User: How does this nanobody sit on its target, a Bacteroidota arylamine N-acetyltransferase?

Target: MKLPNYLHRIGYDQTPAVTEETLFALHKAHVLQVPFENLDVIAKIPIELDQERFYHKIVTNGRGGICYELNGAFKLLLDSIGIESFFISCNVYVPAMDFYGADFGHIALITKLGEEQYLVDVGFGDVFIEPLKLLYDSPQEQFGTFYRFSRLTGGEVLLEKSEDGVEYRKMFKFKAIPRQLQEFAALCEFHQHAPQAPFNKQAICTRPTPEGRVTLTPNTLIVSHGKDKQEHAIASEDTFNELLAQHFNIKLQPSF

Starting nanobody: EVQLVESGGGLVQAGGSLRLSCAASGFTFSKYAMYWYRQAPGKEREWVAAILSSGLTAYADSVKGRFTISRDNSKNTVYLQMNSLKPEDTAVYYCNVGVLTKSKDFKYYWGQGTQVTVSS

Backbone model:
């Protein structure tokens, strides 16, 4: 892991320090530059739970990844700067059936800066742009979106999101219990191989932009700007690869 | 026509054991991860354990070391062996699967549940 290379990968051109300002700028820079993508899963290339392999894929090879890879690599960045952090296990809310998914199905970070703690997540598909301070029952706004933490029983914390500050929807819950990366092995294998895993179905590459979001699948490019969406049909693998390079700076090996 | 039917619940003393079964039909059982959830009165439904088609398993912290999930693909059945039971394990236990529909969306299916009551 080489700190200057990671900073260059995400377009961070300042001297990093152990401060809230640095943490927030790094998080924002990472989510805007490094996409969520499942291209290795679709290509049947194994994802091994190794932070240096995540670094090499994301920084050296200019790729994105799934939640384990993204937050795993980002923890290396924070560690190299000296910002204290630990992995947490998150249970993603499934609205259609009003329940939460399994432990270890999603991974995030808690960071500590002085007396303050922050939720950090550069790997959730619908990701918040800047870290969220662990304050309870108090809305936090960023970029027109509102976030709120609620304490549940048993030491659980619920994260909710709102577009208007009034109606909130559940995102995921967690306990602030430090985890080792290897504890996620079964659920990482689930995401790679299980037929019911959403990201084992088709390629997706997505990232926020300053104006909204860009999302690419084999059949569709979606570009949003505020509430406006433009959808463009894609009819060929060549067009998909061109758009992947254009919007995400990712070039894959030709399939023969 | 996915169906999940749990059985094996009952009343047991603290420290005792129970084995739950979930008989599955209406999908290719051997291809899918299977889950156990539980719901205590007045509480939200919570995840307990998962077993992948590969046989890999995962457990909630509250049951780790005491519960064992297993599957028998020849019988289309998933099991939950519950040892060293505690009063806080009292809940309705549900079997769960997400199955890929023809529209390529997941639809989640639950059994009716089986009651487990652990007395002190």

Advisor: All structures and binding effects here are computed, not measured, and may be mistaken. Numbering is sequential along each chain, not by antibody convention.

In CDR1, Y32 and A33 meet target F190, P195 and Q196. In CDR2, L52 and L56 cover the target helix bearing A186, E189 and F190. In CDR3, F106 touches target Q196, while Y108 joins framework Y37 and W110 around target F99. Framework W47 rests on target A102 and D103, and D61 forms a salt bridge with target R179.

User: Binder L52 touches target E189 and F190. If I drop L52M from the panel, do I miss a better binder?

Advisor: Yes, keep it; predicted binding is far better, making this the baseline. M52 also reaches target A186, binder Y35 meets target F190, and binder S54 hydrogen-bonds to target E189. Flexible methionine may settle against the helix more easily in this background.

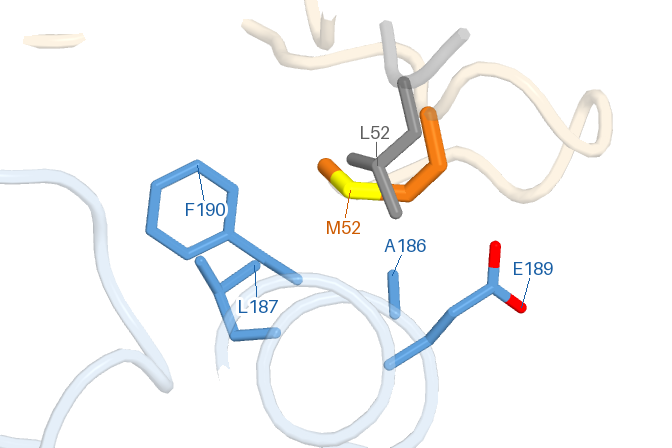
L52M beside target A186, L187, E189 and F190, with the old side chain gray, the new orange and the target's residues blue. These views use one predicted model apiece and draw its polar contacts as dashes; the text goes by what most predictions agree on, which may be fewer bonds.

User: Binder L56 lies on target A186 and E189, and binder L100 on target K201. Will L56F/L100M loosen binding?

Advisor: Yes, the modelled grip is far weaker. Both replacements keep their partners, but the contacts just gained by binder Y35 and S54 vanish. The bulky ring might shift CDR2, though either mutation could be responsible.

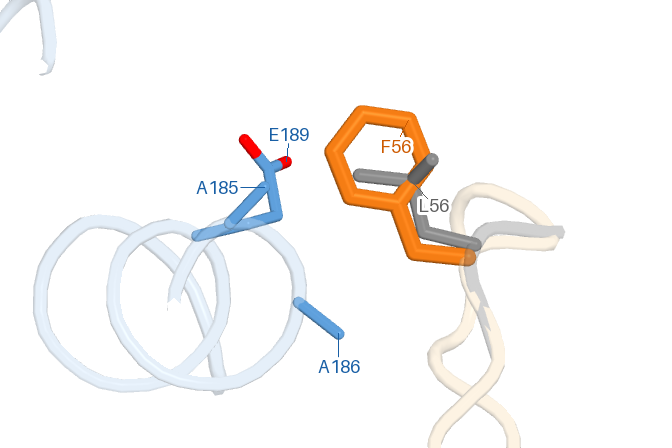
L56F near target A185, A186 and E189.

User: Binder A33 touches target F190, with a backbone hydrogen bond to Q196, while binder S54 bonds to target E189. Up, down or flat after A33G/S54H?

Advisor: Sharply down, in the prediction. G33 keeps the backbone bond but loses target F190, and H54 trades its hydrogen bond for contact with target H193. The missing methyl, the larger histidine or both may hurt.

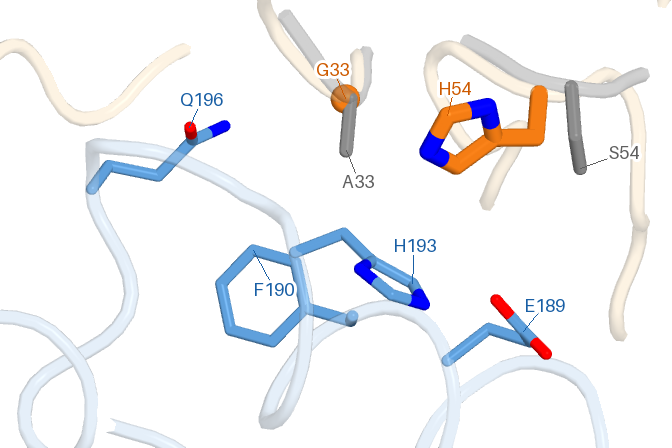
A33G/S54H with target E189, F190, H193 and Q196.

User: Binder F106 rests on target Q196, and binder Y108 on target V94, M97 and F99. Would skipping F106R/Y108H cost me an improvement?

Advisor: No, drop it; computed binding is far worse. No reliable pose emerges for the new residues, so contacts cannot explain why.

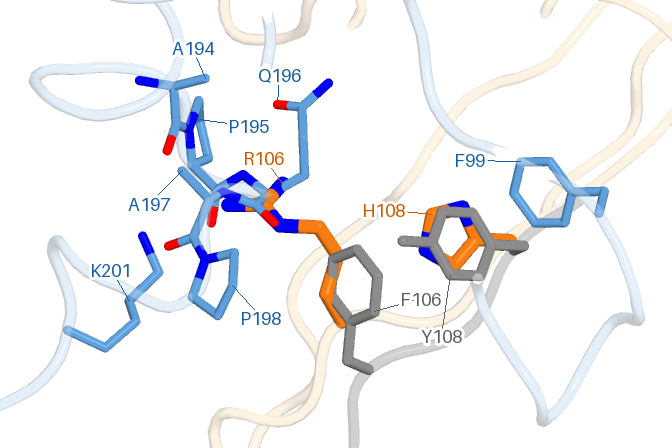
F106R/Y108H laid onto the baseline's pose, near target F99, P195, Q196 and K201.

User: Binder G98 grazes target Q196, and binder Y108 covers that same hydrophobic patch. Is the target held less tightly after G98S/Y108W?

Advisor: No, about equally tightly by prediction, so the baseline stays. S98 remains marginal, and W108 covers target V94, M97 and F99, which seem to accept a larger ring.

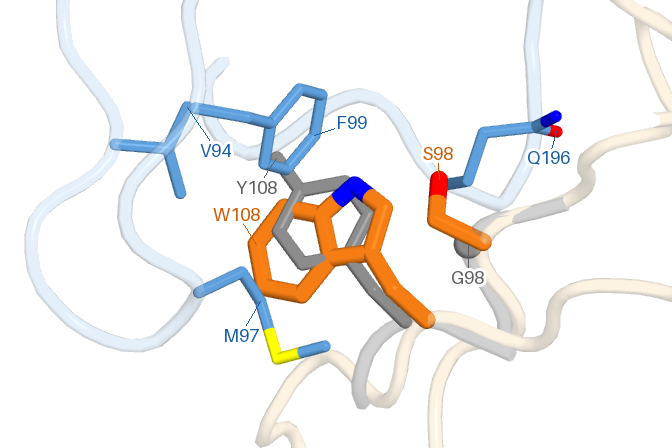
G98S/Y108W with target V94, M97, F99 and Q196.

User: Binder S103 has no lasting target contact, and binder F106 leans on target Q196. Which way does binding go with S103G/F106A?

Advisor: Up, as modelled, and this candidate becomes the baseline. G103 still has no stable partner, and A106 only brushes target Q196 and K201. Binder L100 moves from target K201 to P195 and Q196, while binder K104 gains a backbone hydrogen bond to target K201. Together, the smaller residues may let CDR3 rearrange.

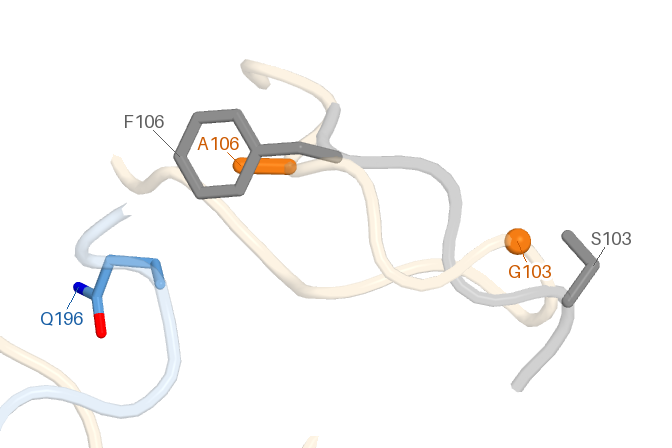
S103G/F106A with target Q196.

User: Binder Y35 now touches target A102, and binder L100 target P195 and Q196. I'm tempted to drop Y35F/L100P. Would I miss anything?

Advisor: Yes, it is predicted to bind better and becomes the baseline. F35 touches target A102 and F190. P100 spans target P195, Q196 and K201, although binder K104 loses its backbone bond. Removing the hydroxyl may suit nonpolar neighbors, and proline may steady the loop, but their effects aren't separated.

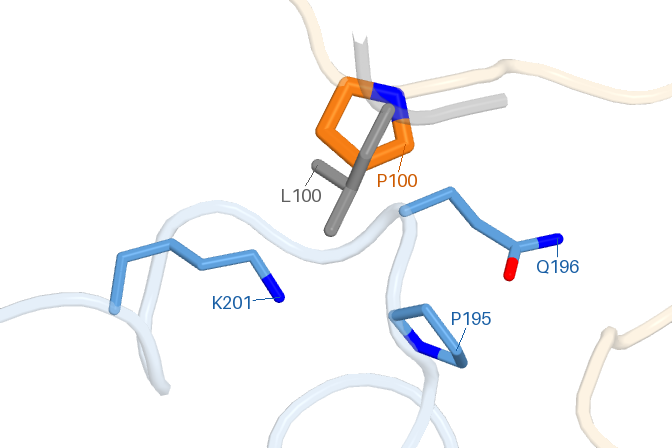
L100P against target P195, Q196 and K201.

User: Binder S54 hydrogen-bonds to target E189, and binder T57 skims target A186. Will S54N/T57K weaken the hold?

Advisor: No, expected binding is about the same, and neither is adopted. N54 keeps the bond and also lies against target E189, while K57 remains peripheral, perhaps too distant to matter.

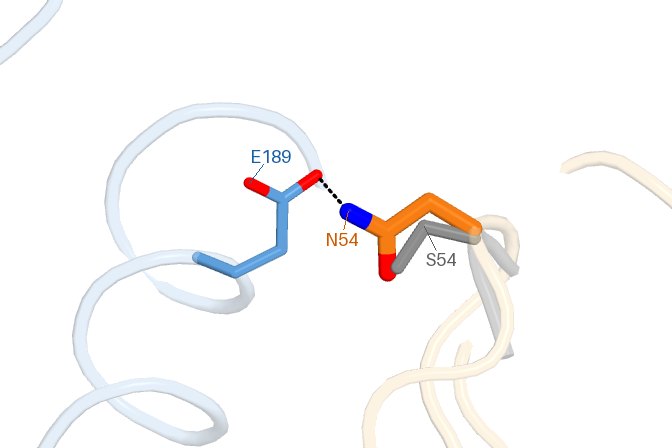
S54N beside target E189.

User: S54V/Y108P replaces that same serine and the binder's ring over target V94, M97 and F99. Up, down or flat?

Advisor: Roughly flat, as computed, so the baseline holds. V54 touches target E189 without a hydrogen bond, P108 retains only target M97, and binder A106 settles onto target Q196. The bond and ring appear dispensable here, unless the new packing compensates.

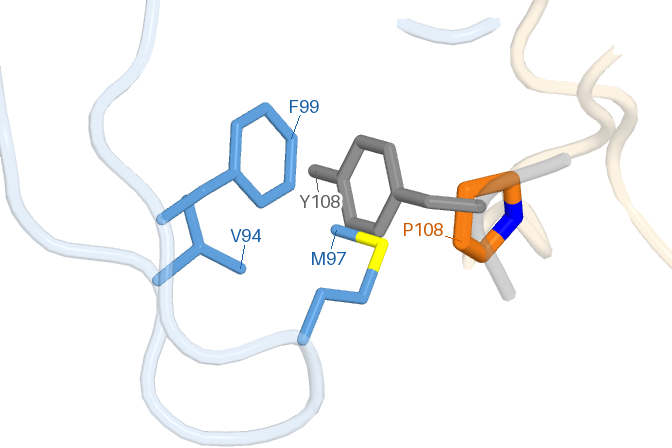
Y108P with target V94, M97 and F99.

User: Binder A58 just reaches target F104, A186 and L187, while binder P100 contacts target P195, Q196 and K201. Do I lose a better binder by omitting A58L/P100Q?

Advisor: No, omit it; predicted binding declines. L58 presses on target A186 and L187, but binder M52 and L56 lose target E189. Q100 keeps only target K201. Leucine may crowd CDR2 off the helix, or glutamine may fit the target loop poorly.

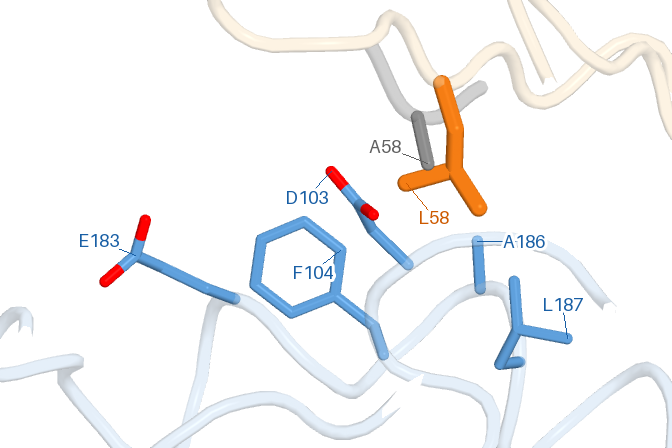
A58L among target D103, F104, E183, A186 and L187.

User: Binder Y32 lies on target P195 and Q196, and binder A33 touches target F190 and bonds to Q196. Will binding be looser after Y32D/A33N?

Advisor: Yes, it is predicted to be looser. D32 keeps target P195 and N33 keeps target F190, but both lose Q196. Binder Y37 also loses its hydrogen bond to the backbone of target Y100. These polar replacements may unseat CDR1.

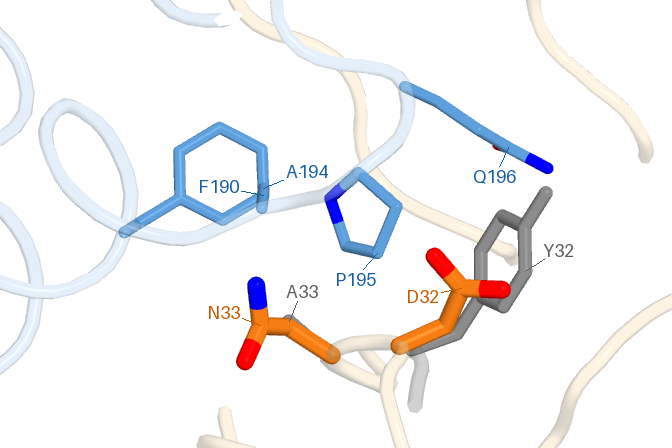
Y32D/A33N with target F190, A194, P195 and Q196.

User: Binder M52 contacts target A186, E189 and F190, and binder Y108 target V94, M97 and F99. Up, down or flat for M52L/Y108F?

Advisor: About flat, by prediction, leaving the baseline in place. L52 loses target A186, F108 keeps the patch, and binder D105 gains a salt bridge to target K201. That bridge may compensate, or methionine may matter less in this background.

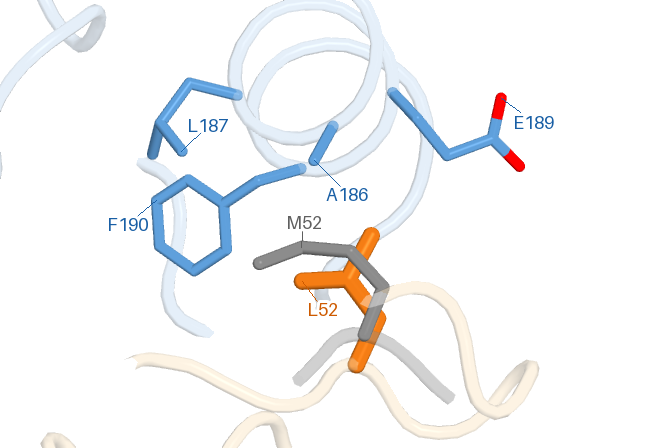
M52L beside target A186, L187, E189 and F190.

User: Binder K31 grazes target P195, and binder P100 spans target P195, Q196 and K201. Would dropping K31I/P100M forfeit a gain?

Advisor: No, modelled binding is about the same, so it isn't carried forward. I31 rests on target P195, and M100 keeps proline's partners. Nonpolar coverage here may count for more than rigidity.

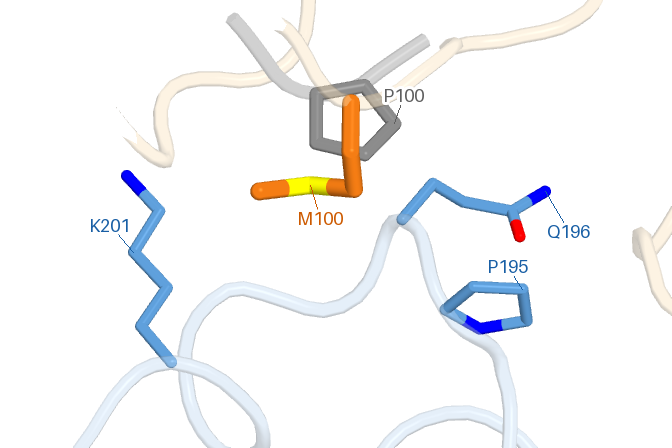
P100M against target P195, Q196 and K201.

User: Binder M52 and L56 share target A186 and E189, with M52 also on target F190. Does M52L/L56I bind less tightly?

Advisor: No, predicted binding is similar, and the baseline stands. L52 again loses target A186, while I56 keeps its partners. Binder F35 loses target A102 and binder S54 its hydrogen bond, possibly offset by the returning bridge from binder D105 to target K201.

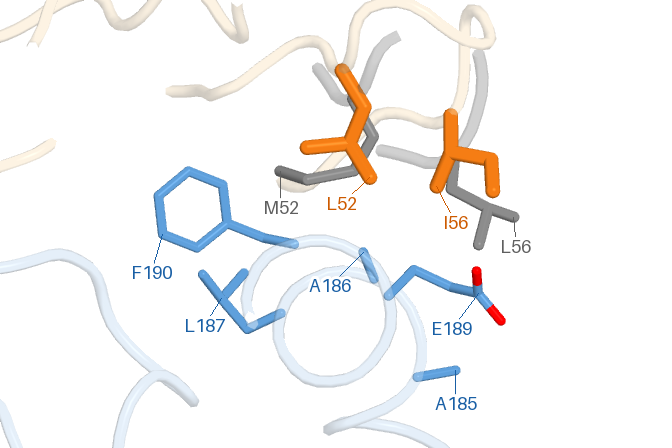
M52L/L56I along target A185, A186, L187, E189 and F190.

User: Which candidate is best overall?

Advisor: Y35F/L52M/L100P/S103G/F106A, which has a confidently modelled interface and far better predicted binding than the start.

Its sequence: EVQLVESGGGLVQAGGSLRLSCAASGFTFSKYAMFWYRQAPGKEREWVAAIMSSGLTAYADSVKGRFTISRDNSKNTVYLQMNSLKPEDTAVYYCNVGVPTKGKDAKYYWGQGTQVTVSS

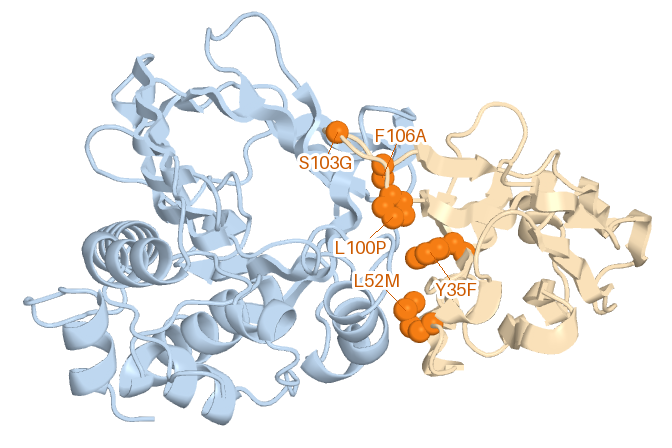
The whole final complex, with the target pale blue, the binder pale orange and side chains that differ from the start as orange spheres.

User: What does this target want from a binder?

Advisor: The predictions favor nonpolar packing around target A186, E189 and F190, from binder A33, F35, M52 and L56. Methionine at 52 helps greatly at first, though leucine serves in later combinations. For the target loop at P195, Q196 and K201, they favor binder Y32, proline or methionine at 100, and the small G103/A106 pair. Framework Y37, W47, D61 and W110 also carry the interface but go untested.

Binder position 54 tolerates asparagine or valine, and 108 tolerates tryptophan, phenylalanine or even proline. The predictions disfavor L56F/L100M, A33G/S54H and A58L/P100Q, which all add bulk to CDR2, and the polar swaps Y32D/A33N and F106R/Y108H. Those warnings apply to the pairs, since none of their mutations is tried alone.